# A helical minibinder against the zig-8-like Ig protein

The starting design was an 82-residue minibinder, modelled against Zwei Ig domain protein zig-8-like isoform X1 from Endopterygota.

Target sequence: MIMGEKRAVLCPRRRQVPLLVVTTLLVGVRTELVDPKFKEPIANVTAPVGREAILSCVVQDLAGYKVAWLRVDTQTILTIASHVITKNHRIAVSHSDHRTWFLHIREVRESDRGWYMCQINTDPMKSQIGYLEVVGE

Starting design: SEERKEKIKEALEEYMEYQELFFKGGSDEELIEKAKKVNEKNKELEPDIKRKDPNELFLEAGGDPEKFVKLYKKDLKEVLSQ

Predicted starting complex, target first:
């Protein structure tokens, strides 16, 4: 029956599952995982060399999904959730109530100029991009 | 060169594996380790600007893994045929 994906919960558990399902629905657990959405595009940022740049990714209803920041131009994974992956010590991530996710780039350099992506691990994955412009002082 | 083509293939395969794990919601530990390996592979390739950026291909695919793989294979064929 199930030859496809690895989720082989094929056996109909109707005799046991219907009661659990009905109970779940009655107590309001029917509010399924909401599908996260971006509330707004990533605002492009302009920052002078040596200063801090902060890009914002605003997500509605993140639930248990994760947000990742990537540098598009260098194909570098910067952060996953609150973890900083990149070895670039000028990078940090923070958030406000799991809604606004901030990518911090300290001591901005010309080489930081470019596109940055915010991703949510929904199926299909959701993503949007923002641009960091770097100017001289 | 054939060695550089192989490195490009390895880097993109690593990235696709990371994307699969990220879609499935792998544990933070698994994602962190995979992501670090992706960054290491891409650092080895950073100067090559002839190939389309996998992140741009992923954006073009709308975040759909199947579309991404198709776009990635098309781009790889074009690069390797040069």
């Amino acid at each position: 029956m199930i030859m496809g994906e690895k989720r082989a919960v094929l056996c109909p558990r109707r005799r046991q599952v219907p009661l659990l399902v009905v109970t779940t629905l009655l107590v309001g657990v029917r509010t399924e995982l909401v599908d996260p959405k971006f509330k707004e595009p990533i605002a492009n940022v302009t920052a002078p060399v040596g200063r801090e740049a902060i890009l914002s990714c605003v997500v509605q209803d993140l639930a248990g999904y994760k947000v990742a920041w990537l540098r598009v131009d260098t194909q570098t994974i910067l952060t996953i959730a609150s973890h900083v992956i990149t070895k670039n010590h000028r990078i940090a991530v923070s958030h406000s109530d799991h809604r606004t996710w901030f990518l911090h780039i300290r001591e901005v350099r010309e080489s930081d100029r470019g596109w940055y992506m915010c991703q949510i691990n929904t199926d299909p994955m959701k993503s949007q991009i923002g641009y960091l412009e770097v100017v001289g002082e | 060169s054939e060695e550089r083509k192989e490195k490009i293939k390895e880097a993109l395969e690593e990235y696709m594996e990371y994307q699969e794990l990220f879609f499935k919601g792998g544990s933070d530990e698994e994602l962190i380790e995979k992501a670090k390996k992706v960054n290491e592979k891409n650092k080895e390739l950073e100067p090559d600007i002839k190939r389309k950026d996998p992140n741009e291909l992923f954006l073009e695919a709308g975040g759909d893994p199947e579309k991404f793989v198709k776009l990635y294979k098309k781009d790889l064929k074009e690069v390797l045929s040069q």

Binder helix 1 lay across target Leu70, Ile80 and the stretch from Gln119 to Met125. Helix 2 covered target Ile77, His83 and Ile85, and helix 3 reached target Gln75 and Met125. Every structure and binding outcome here came from computation, not measurement. All edits were to the binder.

## The helix 1 and helix 2 face

The first mutant was Q19M+L31I. Gln19 had rested on target Met125, and Leu31 on target Lys66 and Ile80. Against the starting design, it showed a predicted loss in affinity. No reliable pose emerged, so the cause was unclear, and the start remained the running best.

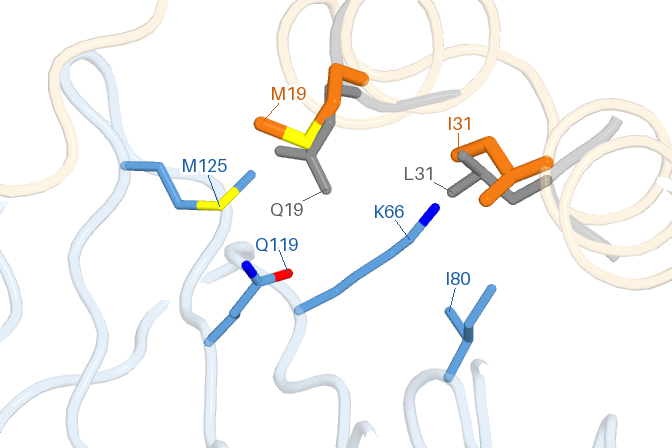
Q19M and L31I, laid onto the earlier pose near target Lys66, Ile80 and Met125, with old side chains gray, new ones orange and target residues blue. Here and below, any dashes link polar atoms that lie close in one sampled model; the text counts only contacts that most of the models share.

Y18G+F22Y changed two aromatics. Tyr18 had touched target Ile77 and Ile80, while Phe22 sat among target Lys66, Ala68, Gln119 to Asn121 and Met125. The mutant was predicted to be worse than the running best and could not be placed with confidence. Glycine may have removed packing and softened the helix, or the added hydroxyl may have fitted poorly.

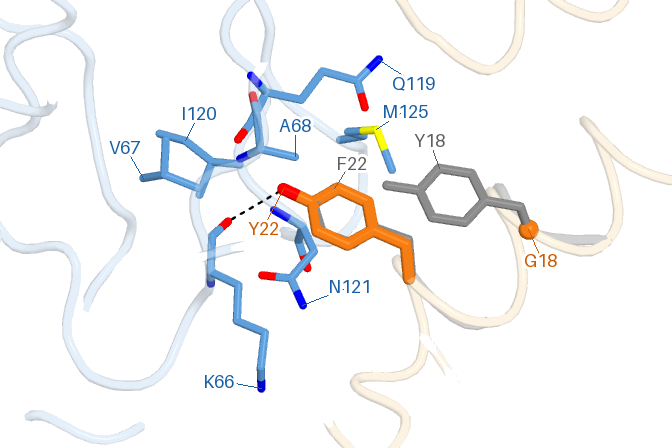
Y18G and F22Y, with target Lys66, Ala68, Gln119, Asn121 and Met125.

In A35V+E56Y, Ala35 had nestled against target Ile77 and Ile85, and Glu56 had no lasting contact. The model marked this as probably a worse binder. The pose was again uncertain, though valine may have been too bulky for so close an approach.

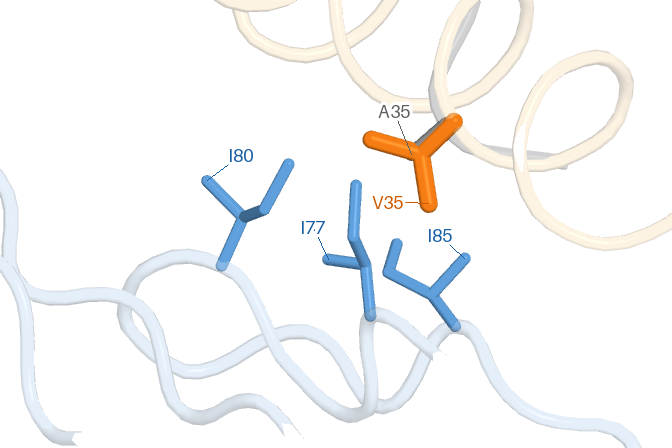
A35V, with target Ile77, Ile80 and Ile85.

Y15F+L31V altered Tyr15, which had touched target Leu70, and Leu31, beside target Lys66 and Ile80. The model said it weakened the interface. Phe15 kept its contact, but Val31 reached only Ile80, and the binder shifted, losing hydrogen bonds to target Lys66 and His83. As with isoleucine, a β-branched residue may have been a poor substitute for leucine.

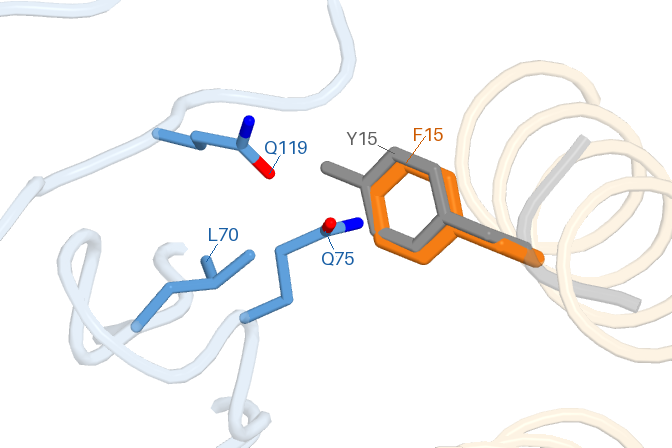
Y15F, with target Leu70, Gln75 and Gln119.

## The Met125 loop and neighbouring strands

F23E+F58Y replaced two phenylalanines that had both leaned on target Met125. Engineered into the running best, the pair was predicted to tighten binding greatly, and this mutant became the running best. In a shifted pose, Glu23 hydrogen-bonded to the backbone of target Met125, despite the like charge of target Asp123 nearby, and its own backbone bonded to target Arg30. Tyr58 moved onto target Trp115, and binder Tyr15 gained a hydrogen bond to target Gln119. A polar anchor on the loop and new aromatic packing could both have helped.

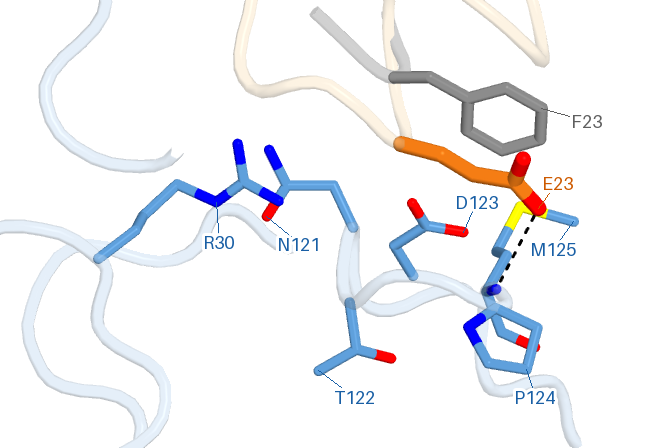
F23E, with target Arg30, Asp123 and Met125.

In G26A+V69L, Gly26 had grazed target Lys66, and Val69 had touched target Ser127. The calculation suggested poorer binding. Ala26 added nothing, and although Leu69 also reached target Met117, neighbouring binder residues lost contact with target Trp115, Met117 and Ile129. The larger side chain may have pushed them away.

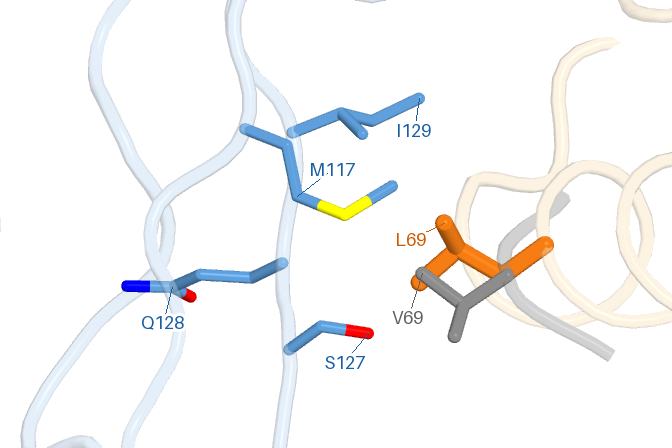
V69L, with target Met117, Ser127 and Ile129.

Y18I+F68I removed the Tyr18 ring from target Ile77 and Ile80, and the Phe68 ring from target Val72 and Ile129. Predicted affinity hardly changed, and the running best stood. The pose shifted, with Ile18 keeping Ile77 and Ile68 touching target Trp115 and Ile129. New contacts elsewhere apparently offset those lost.

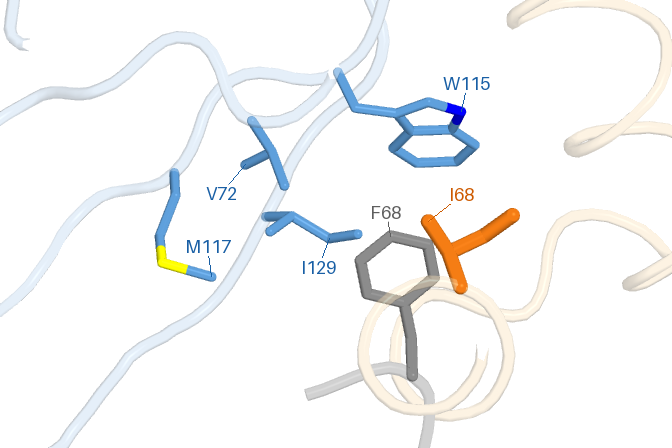
F68I, with target Val72, Trp115 and Ile129.

E23N+N39D changed Glu23, bonded to the backbone of target Met125, and Asn39, bonded to that of target Ile77. The prediction was far worse than for the running best. Asn23 only brushed the loop, and Asp39 made no stable contact. Asparagine was probably too short at 23, while aspartate lacked the amide hydrogen that Asn39 could donate.

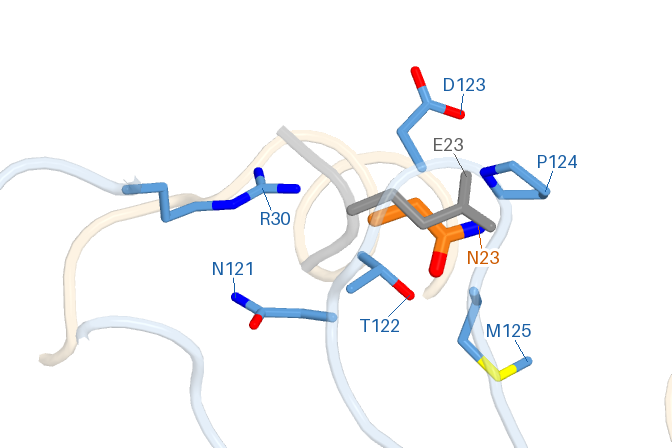
E23N, with target Arg30, Asp123 and Met125.

In Y58M+P65L, Tyr58 had lain on target Trp115, and Pro65 on target Ile129. This was computed to be probably a worse binder. Both contacts survived, Met58 added target Ile129, and Leu65 added target Gln128. The contacts did not explain the decline, though losing proline may have altered the start of helix 4.

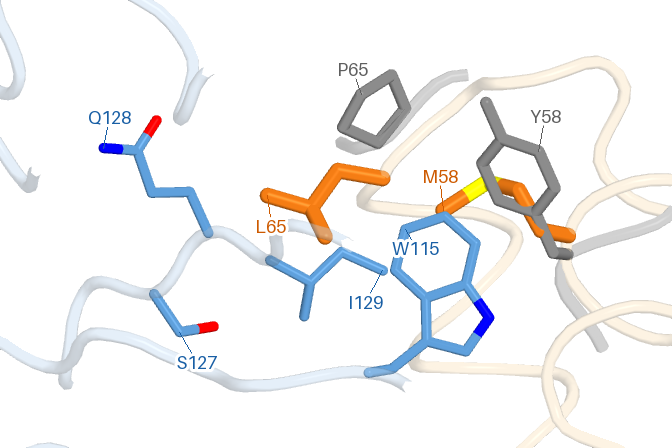
Y58M and P65L, with target Trp115, Gln128 and Ile129.

E23V+V38T swapped Glu23, on the target's Met125 loop, and Val38, against target Ile77. The model said the interface weakened. Val23 still touched target Asp123 and Met125 but made no hydrogen bonds, and Thr38 stayed on Ile77. Together with the asparagine result, this suggested that glutamate's reach and bonding outweighed its charge repulsion, though threonine's polarity may also have cost something.

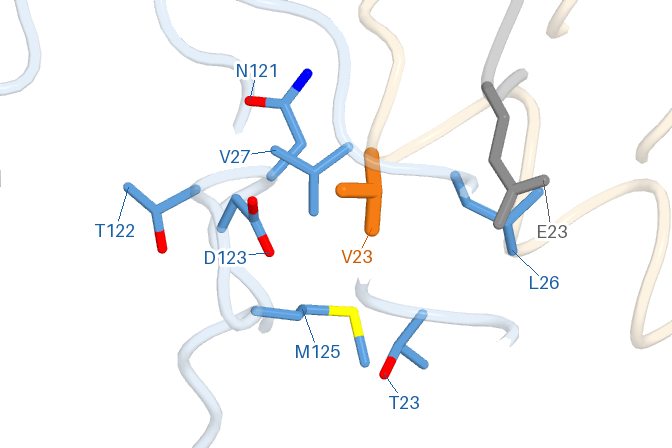
E23V, with the old binder laid onto the new pose near target Asn121, Asp123 and Met125.

F22L+K73E changed Phe22, which had spanned target Ala68, Gln119 to Asn121 and Met125, and Lys73, bonded to the backbone of Met125. The pair was predicted to preserve binding and was not carried forward. Leu22 kept Met125 and the backbone hydrogen bond to Asn121, while Glu73 lost touch with the target. The backbone bond may have mattered more than the ring.

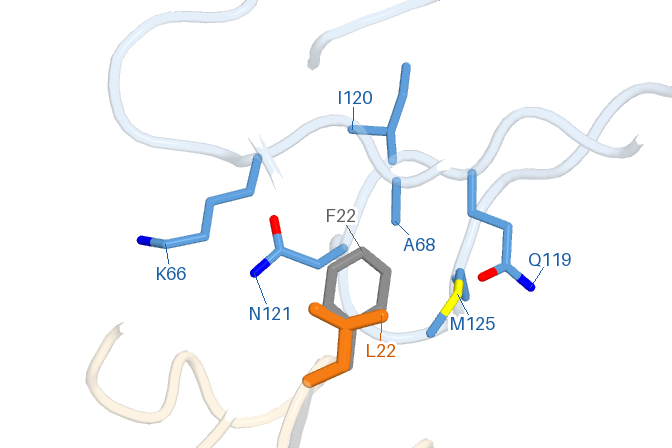
F22L, with target Ala68, Gln119, Asn121 and Met125.

## The edges of the interface

In D28E+F68L, Asp28 had formed a salt bridge with target Lys66 and a hydrogen bond with target His83, and Phe68 had covered target Val72 and Ile129. Modelling suggested poorer binding. Glu28 kept the hydrogen bond but lost the salt bridge, probably because it was too long. Leu68, unlike the earlier isoleucine, found no steady partner.

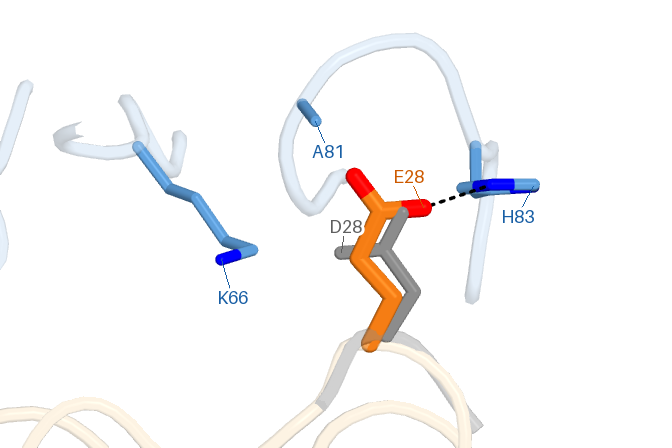
D28E, with target Lys66, Ala81 and His83.

Q19M+P65I revisited Gln19, on target Met125, and Pro65, on target Ile129. The mutant showed a large predicted loss in affinity. Met19 kept its contact, but Ile65 had none, and packing on target Leu70 and Trp115 disappeared. Each position had now featured in two poorer mutants, so either edit could have been responsible.

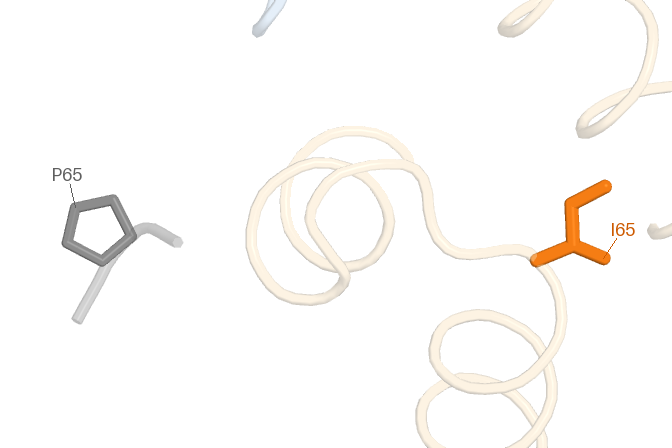
P65I, with the old binder laid onto the new pose and no target residue close enough to draw.

## The Gln75 patch and the helical faces

In A11F+R51L, Ala11 had made no regular contact, and Arg51 had hydrogen-bonded to target Gln75. The mutant was predicted to be better and became the running best. Phe11 and Leu51 both packed on Gln75, binder Phe22 regained target Lys66, and binder Asn42 bonded to the backbone of target Thr74. Burying Gln75 plausibly outweighed the lost hydrogen bonds, including that from binder Tyr15 to target Gln119.

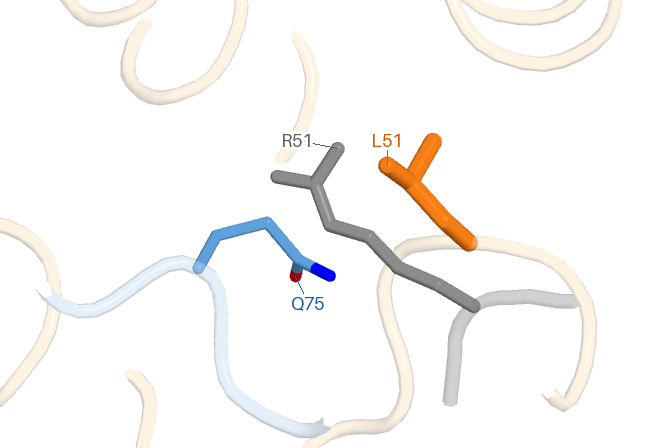
R51L, with target Gln75.

L59K+L76T replaced two leucines that had no sustained target contact. The model marked it as probably a worse binder. Neither new residue reached the target, but binder Tyr15 left target Gln75 and binder Phe22 left target Lys66. The effect was presumably indirect, perhaps through looser packing between the binder's helices.

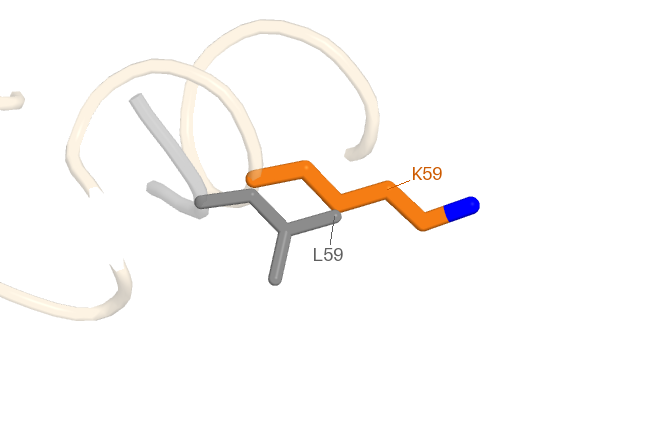
L59K, with no target residue close enough to draw.

Y15K+A35G changed Tyr15, now against target Gln75, and Ala35, against target Ile77 and Ile85. The model said it greatly weakened the interface. Lys15 and Gly35 only skimmed those partners, so the likely cost was lost packing at both sites.

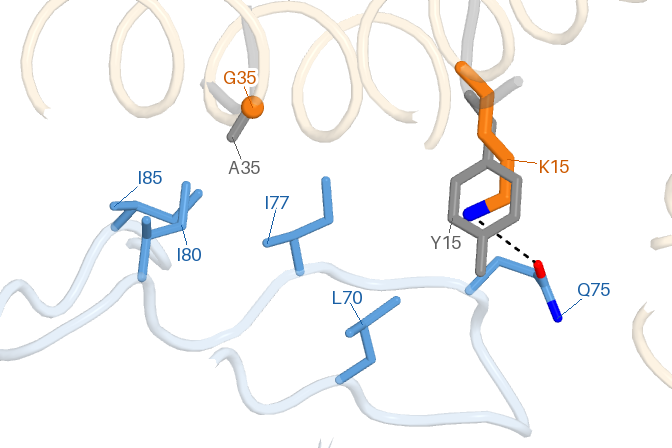
Y15K and A35G, with target Leu70, Gln75, Ile77 and Ile85.

G26A+A35G paired edits at Gly26, which had skirted target Lys66, and Ala35, on target Ile77 and Ile85. It was predicted to loosen binding sharply. Ala26 remained marginal, and Gly35 again made little contact. With valine also faring poorly, alanine's methyl seemed the best fit at 35, although no mutant tested that position alone.

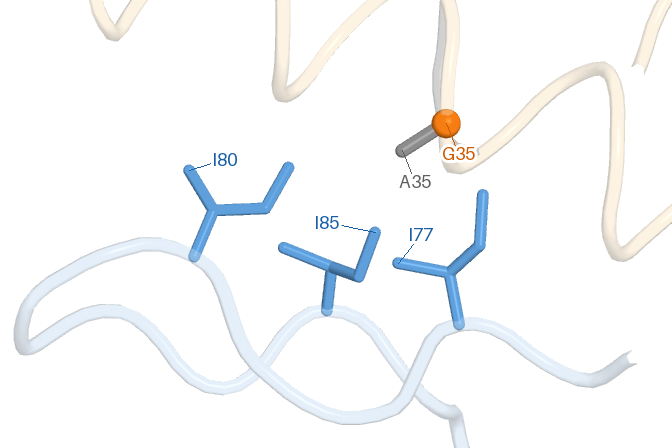
A35G, with target Ile77, Ile80 and Ile85.

## The final design

The overall best carried A11F+F23E+R51L+F58Y. It had a confidently modelled interface and was predicted to bind far better than the start.

Final design: SEERKEKIKEFLEEYMEYQELFEKGGSDEELIEKAKKVNEKNKELEPDIKLKDPNELYLEAGGDPEKFVKLYKKDLKEVLSQ

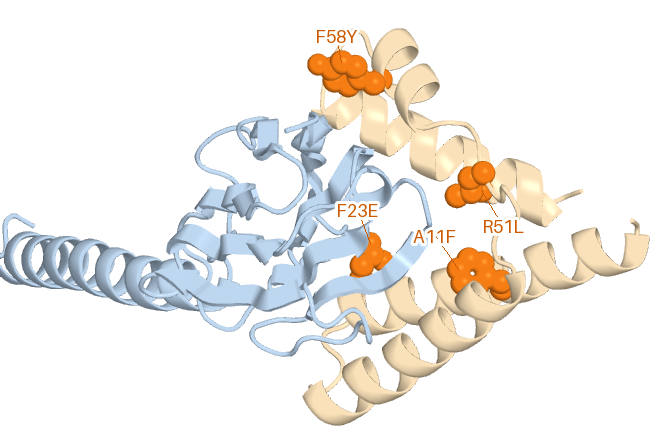
The final complex, with the target pale blue, the binder pale orange and side chains that differ from the start as orange spheres.

## What the target wants

Edits came in pairs, so single-position preferences remained inferences. The predictions favored a close hydrophobic fit over target Ile77, Ile80 and Ile85, using binder Leu31, Ile32, Ala35 and Val38, with tyrosine or isoleucine at 18. They also favored enclosing target Gln75 with binder Phe11, Tyr15 and Leu51, and covering target Trp115 and Ile129 with binder Tyr58 and a phenylalanine or isoleucine at 68.

The target's Met125 loop suited phenylalanine or leucine at binder position 22 and a long hydrogen-bonding glutamate at 23. Elsewhere the models preferred short polar side chains: binder Asp28 for target Lys66 and His83, and binder Asn39 and Asn42 for the target backbone from Thr74 to Ile77.

The predictions argued against glycine in the contact helices, valine at 35, β-branched residues at 31, a longer acid at 28 and an acid at 39. They also favored keeping binder Gln19, Gly26 and Pro65, along with Leu59 and Leu76, even though those leucines made no steady contact with the target.